# Reshaping a nanobody against an acylphosphatase

The surface in question combines a loop, the helix that follows it, the edges of nearby strands and the tail of the chain, with charged, polar and hydrophobic side chains close together. It belongs to an acylphosphatase from an unclassified member of the Parcubacteria group, and the binder is a 121-residue nanobody.

Target sequence: MAYEIRITVYGRVQGVFYRSWIKERADALGLTGYVRNDPDGSVTILAQGPEDAIEKFLRAAERGSRFSRVERIVHETIPIEKSTYADFRTL

Starting nanobody: QVQLQESGGGLVQAGGSLRLSCAASGRSFSIEDMGWFRQAPGKEREFVAAIDWDTGRANYADSVKGRFTISRDNAKNTVYLQMNSLKPEDTAVYYCAAAVYVSPTSLKFYWGQGTQVTVSS

Predicted starting complex, target first:
Amino acid sequence: MAYEIRITVYGRVQGVFYRSWIKERADALGLTGYVRNDPDGSVTILAQGPEDAIEKFLRAAERGSRFSRVERIVHETIPIEKSTYADFRTL
Amino acid sequence: QVQLQESGGGLVQAGGSLRLSCAASGRSFSIEDMGWFRQAPGKEREFVAAIDWDTGRANYADSVKGRFTISRDNAKNTVYLQMNSLKPEDTAVYYCAAAVYVSPTSLKFYWGQGTQVTVSS
Repeated sequence: MAYEIRITVYGRVQGVFYRSWIKERADALGLTGYVRNDPDGSVTILAQGPEDAIEKFLRAAERGSRFSRVERIVHETIPIEKSTYADFRTL
Repeated sequence: QVQLQESGGGLVQAGGSLRLSCAASGRSFSIEDMGWFRQAPGKEREFVAAIDWDTGRANYADSVKGRFTISRDNAKNTVYLQMNSLKPEDTAVYYCAAAVYVSPTSLKFYWGQGTQVTVSS
């Protein structure tokens, strides 16, 4: 069973190497999807993979890079048939 | 692969100013973020300032806000750190850092070699 999580991260999360932190964590956990900066200063993440990897990934996104300051996080997880991304990309 | 080259360090009196530069060079790359870190003797490397390459949004450590300004020149793949009102506490080796795409799907993190900034009282 695979899952998809969409995460929106608010705080000091752009211009602090947060997207590169997220990609490193996703790659280490074998997740696919993307991370992007949003115009409002937040970061959107979409990640797909096994439930246990998704849980670890969410905790990493909440911690953030040591240069970021995650103030608020909103997320939703749904089951999916299979991954629709070949890798994890920063957009 | 990408190389980062810092310049502009040196010795300056307290209250003085310095401008650091860091140029990214290499084959076929694009920058996501660039910034500056510093490490004083006996201390851990700490964040100073960074800039989002596309939007120009800058962030600063609390200890340097109002005194340091980060800026970029997209055409030269170069980030700058204007350091004003320097204090002895700013003495450190300053490192340039960059998160850089070396291919559409490969994001790499690079450090420069460092440049010494010494602020005398």

Every structure and outcome here is computed, and none has been measured. Each mutant is built on the running best and compared with it, beginning with the starting nanobody, which the modelling cannot place on the target with confidence. Substitutions are always in the binder, numbered sequentially along the chain rather than by an antibody scheme.

## G35Y

Putting tyrosine in place of this CDR1 glycine is expected to hurt. A large ring may not fit where there was no side chain, but neither version docks convincingly, so that is a guess.

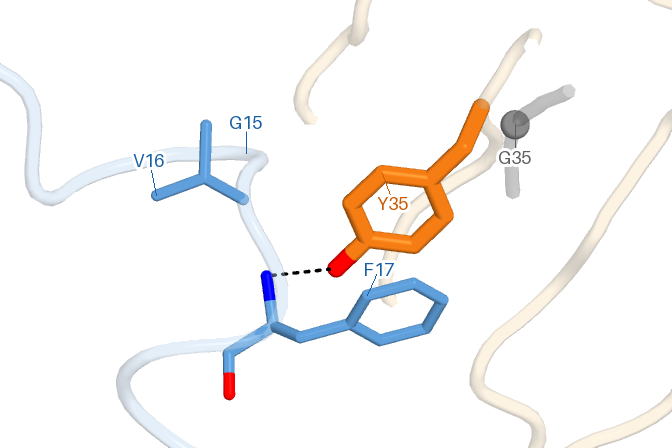
G35Y beside target G15, V16 and F17, with the old side chain gray, the new one orange and target residues blue. Dashes in these pictures mark polar contacts in a single prediction; the discussion ignores those that don't recur across predictions.

## D33I

D33I, also in CDR1, underperforms in silico. It trades a hydrogen-bond acceptor for a branched hydrocarbon, though without a reliable pose no particular contact can be blamed.

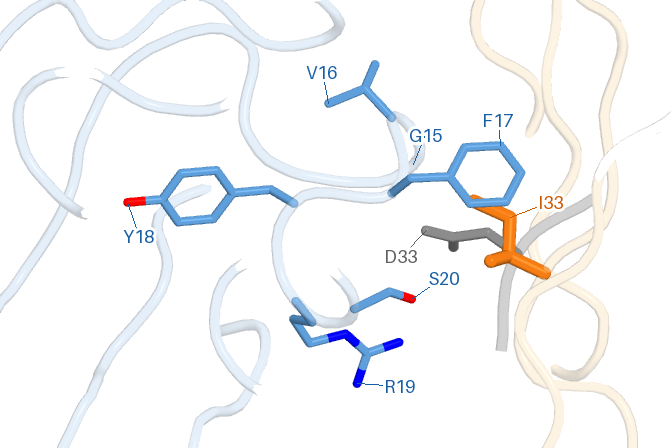
D33I with target residues G15 through S20.

## L107I

In CDR3, L107I leaves predicted binding about the same. Moving the branch point preserves size and hydrophobicity, and the placement stays uncertain.

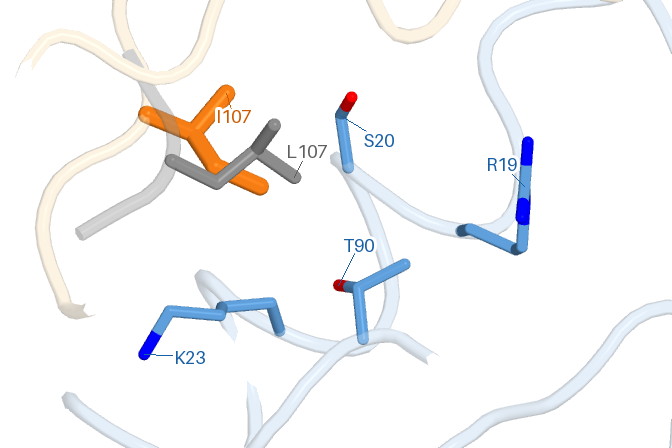
L107I with target R19, S20, K23 and T90.

## N59S and T105S

Together, N59S in CDR2 and T105S in CDR3 make a poorer predicted binder. Both shorten a polar side chain, but their effects cannot be separated and no dependable complex emerges.

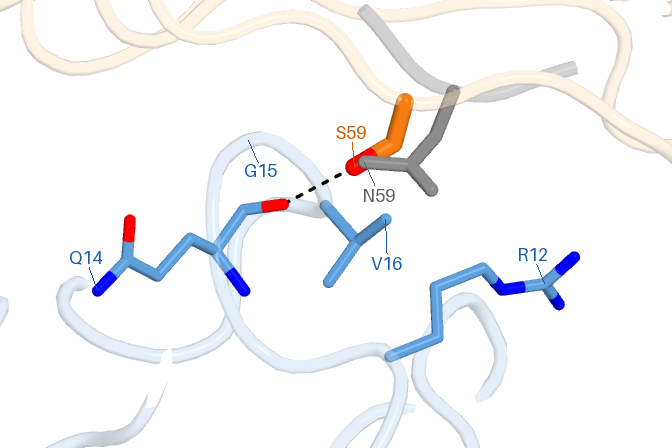
N59S with target R12, Q14, G15 and V16.

## S106Q

S106Q is expected to make little difference. The longer CDR3 side chain finds no consistent partner on the target, which fits that result.

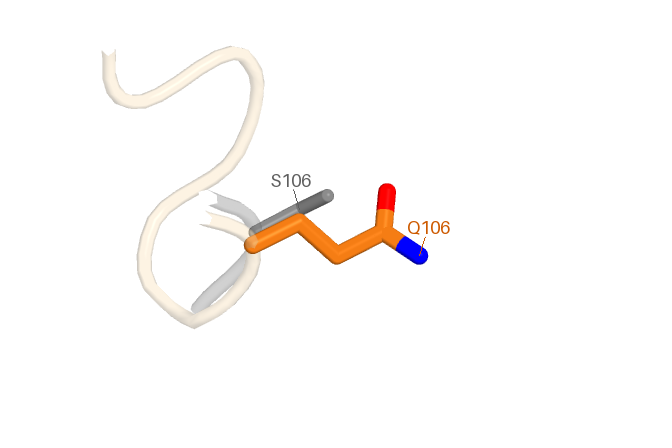
S106Q with the old binder laid onto the new pose and no target residue close enough to draw.

## D33N and R57Y

This pair underperforms in silico. It removes a negative charge from CDR1 and a positive one from CDR2, and the pose remains too doubtful to say which matters.

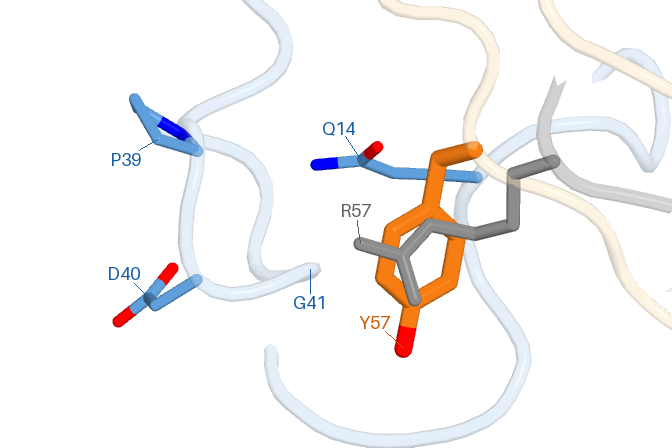
R57Y with target Q14, P39, D40 and G41.

## R57E and F109L

With R57E and F109L, predicted binding holds roughly level. Binder E57 only grazes target Q14, while L109 in CDR3 rests against target F17. That hydrophobic pairing is reasonable, but the mutant shows no net benefit.

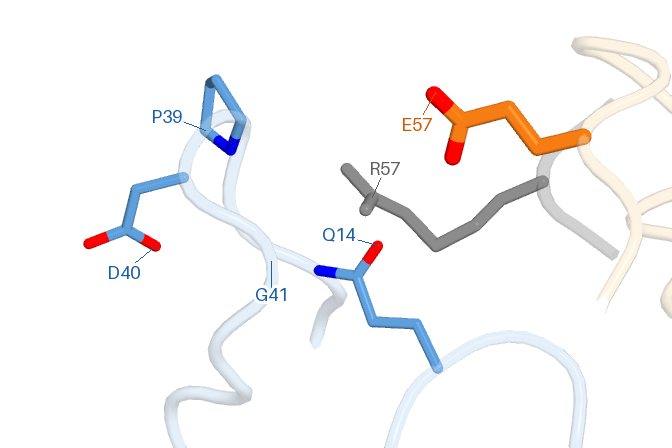
R57E with target Q14, P39, D40 and G41.

## Y101A

Y101A is about neutral in silico. Stripping the ring from this CDR3 position leaves the docking unresolved, so it says little about what a seated nanobody needs here.

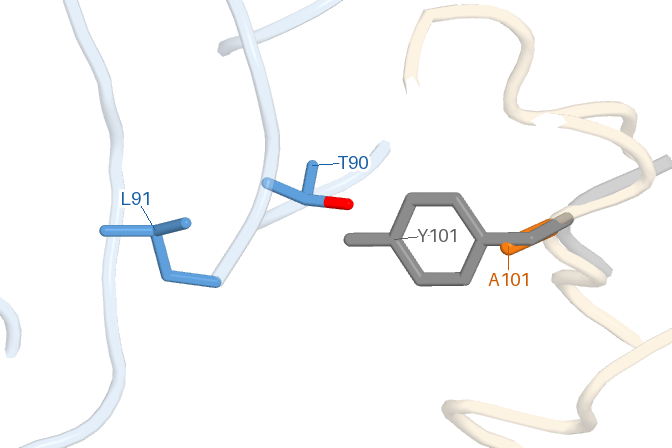
Y101A with target T90 and L91.

## R57T

Predicted binding hardly moves with R57T. A short, neutral side chain yields no clearer pose than arginine, and the starting nanobody remains the running best.

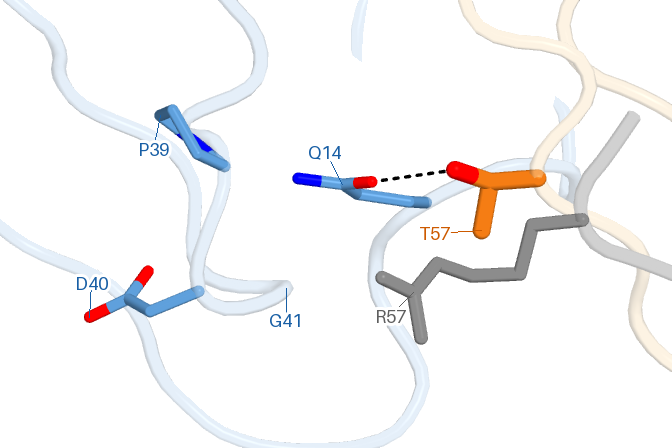
R57T with target Q14, P39, D40 and G41.

## F109H

F109H outperforms the start in silico by a wide margin. The nanobody now has a defined pose, with H109 lying against target F17 and S20 and hydrogen bonding to S20 and E24.

Histidine keeps a flat ring but adds nitrogens that can pair with the helix's polar side chains. Neither phenylalanine nor the leucine tried alongside R57E can do this, which plausibly explains the gain. This mutant becomes the running best.

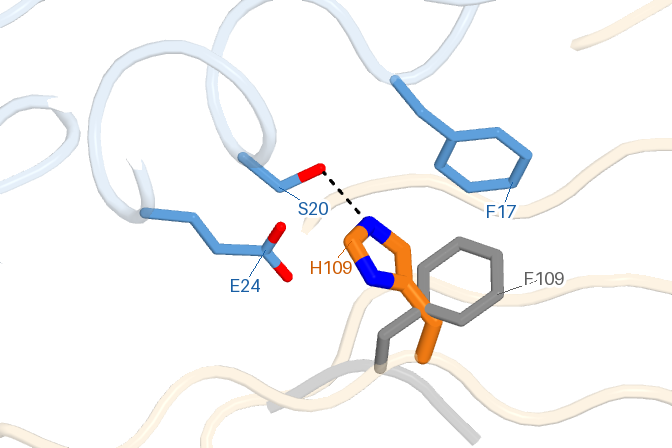
F109H with target F17, S20 and E24.

## E32L and Y101N

Combining E32L in CDR1 with Y101N in CDR3 gives a better predicted binder. E32 had a salt bridge to target R19 and a hydrogen bond to target T90. Leucine gives those up, but still packs against both residues and bonds to R19 through its backbone. N101 keeps a hydrogen bond to T90, while losing tyrosine's bond to the T90 backbone and its packing on target K23.

Elsewhere, binder N59 settles against target R12 and V16, and binder T105 against target D87. Binder D33 loses its salt bridge to R19, and binder F47 and A50 lose contact with target V16 and G15, respectively. The whole interface seems to adjust, so neither substitution alone gets the credit. Both are carried forward.

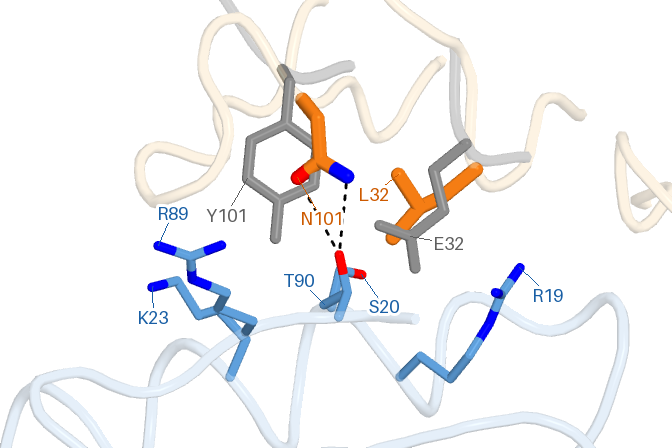
E32L and Y101N with target R19, S20, K23, R89 and T90.

## L32E

Returning position 32 to glutamate is expected to hurt. The backbone bond to target R19 survives, but the packing on R19 and T90 goes and the earlier salt bridge does not return. Binder H109 also loses its bond to target E24, and new contacts from binder D33 and F47 apparently fail to compensate.

This isolates leucine's value when N101 is present. It probably suits the hydrocarbon parts of arginine and threonine, so L32 stays.

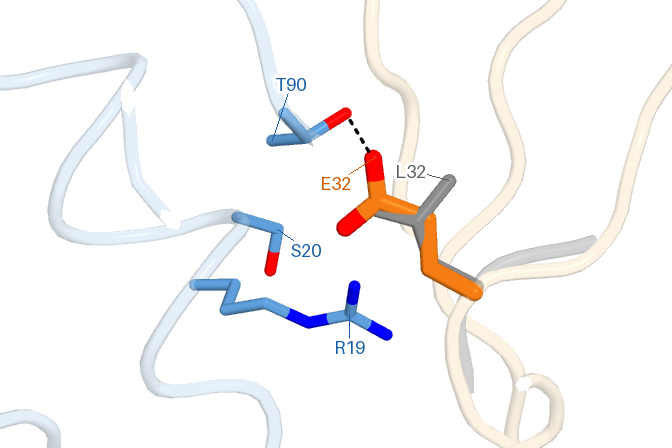
L32E with target R19, S20 and T90.

## N101H

N101H makes a poorer predicted binder. Histidine still hydrogen bonds to target T90, binder D33 regains its salt bridge to target R19, and binder F47 picks up packing on target R12 and V16. The contacts do not explain the decline, and N101 is retained.

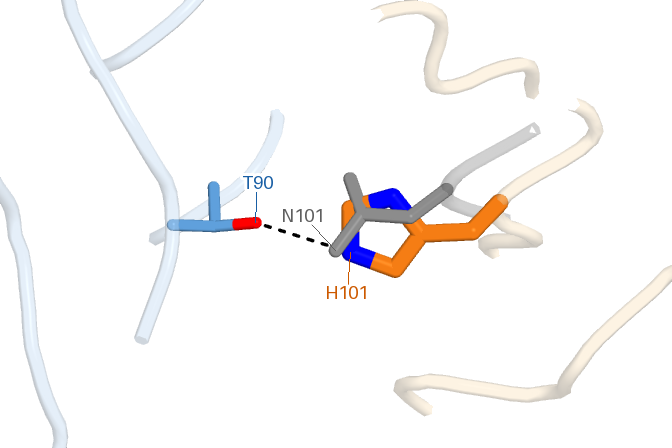
N101H with target T90.

## A50E and A97P

The mutant carrying A50E in CDR2 and A97P at the base of CDR3 underperforms badly in silico. Previously A50 packed against target F17 and A97 just brushed it; now the pose is no longer reliable. Glutamate could crowd the ring, or proline could distort the backbone, and this pair cannot distinguish the two.

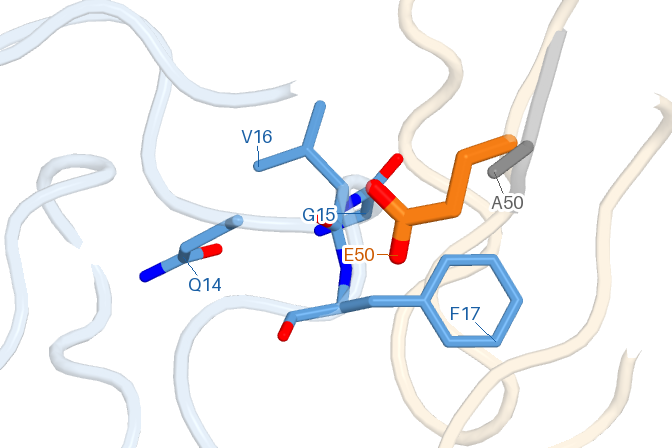
A50E, laid onto the earlier design's pose, with target Q14, G15, V16 and F17.

## G35F

G35F is expected to hurt severely. Glycine sat at the very edge of target F17, and with phenylalanine the docking becomes uncertain. Since tyrosine also did worse here, the likely lesson is that this position must leave room for the target's ring.

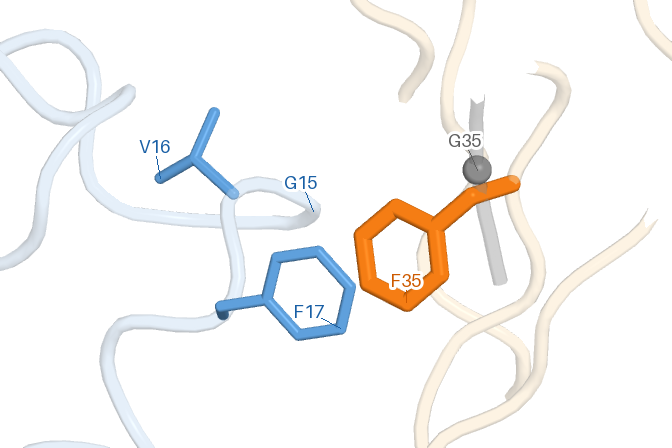
G35F with target G15, V16 and F17.

## D52R

Reversing this CDR2 charge produces a far poorer predicted binder. D52 formed a salt bridge with target R19 and a hydrogen bond with target N37, whereas the mutant has no trustworthy pose. A longer, positive side chain would probably repel R19 and disrupt both interactions.

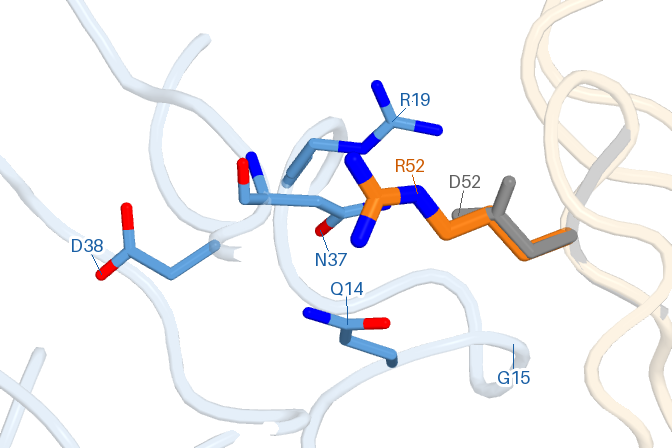
D52R, laid onto the earlier design's pose, with target Q14, G15, R19, N37 and D38.

## T105E

T105E performs much like the running best in silico. The binder's backbone bond to target K23 and the packing on target D87 both persist, although glutamate brings a like charge close to D87. A backbone bond can survive a change of side chain, which may explain the tolerance. Threonine stays.

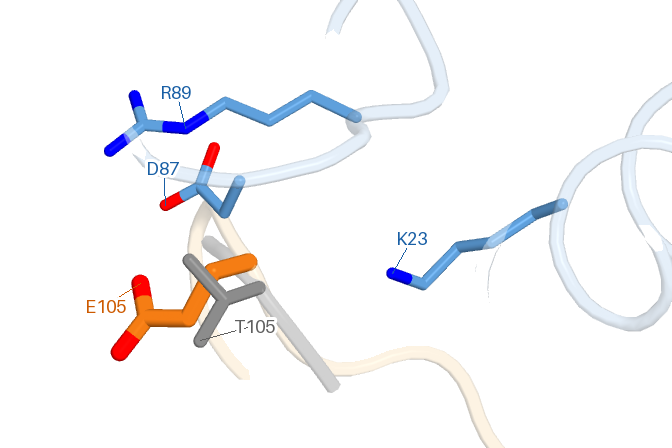
T105E with target K23, D87 and R89.

## A98S

No real change in predicted binding follows A98S. Alanine and serine both merely skim target F17, and the added hydroxyl gains no target partner, so it is not kept.

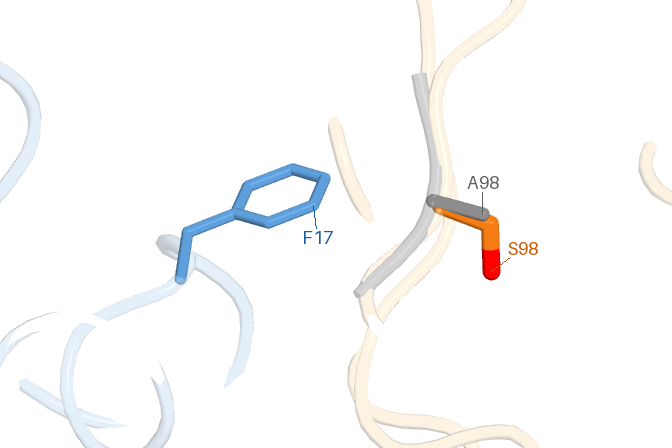
A98S with target F17.

## A97E

A97E outperforms the running best in silico. Where alanine scarcely reached target F17, glutamate packs against it. Binder N59 gains a hydrogen bond to the backbone of target G15, while binder H109 loses its bond to target S20 and its packing on target E24.

No salt bridge appears for E97, so its reach may matter more than its charge. The substitution is kept.

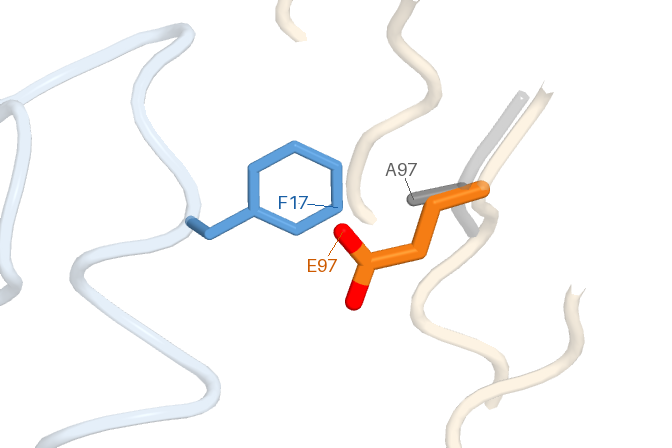
A97E with target F17.

## The resulting nanobody

The best design overall carries E32L, A97E, Y101N and F109H. It is a far better predicted binder than the start, with a confidently modelled interface.

Final sequence: QVQLQESGGGLVQAGGSLRLSCAASGRSFSILDMGWFRQAPGKEREFVAAIDWDTGRANYADSVKGRFTISRDNAKNTVYLQMNSLKPEDTAVYYCEAAVNVSPTSLKHYWGQGTQVTVSS

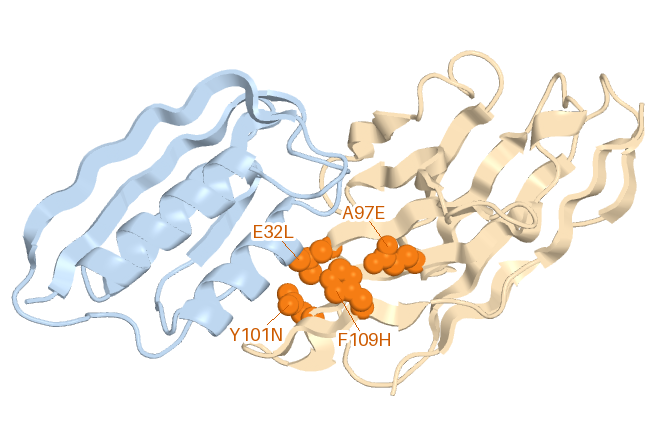
The whole final complex, with the target pale blue, the binder pale orange and side chains that differ from the start as orange spheres.

## What this target wants

The predictions favor a snug pocket around target F17, lined by binder D33, F37, A50, E97 and A99, with glycine leaving space at 35. Binder D33 also hydrogen bonds to the backbone of target G15, V16 and F17, while framework F37 and F47 cover target F67.

Around target R19, they favor acidic residues at binder 52 and 54 for salt bridges, and leucine at 32 for packing. Along the target's helix, they favor a polar ring at binder 109 to bond with E24, alongside hydrophobic L107 lying over S20, K23 and E24. At binder 101, asparagine is preferred to histidine as the partner for target T90. Binder R57 and N59 add hydrogen bonds around target Q14, though neither was varied once the pose was established.

The modelling argues against aromatic bulk at binder 35, isoleucine at 33, arginine at 52, glutamate at 32 alongside N101, and the combination of A50E with A97P. Binder positions 98 and 105 tolerate the substitutions tried, with no predicted gain.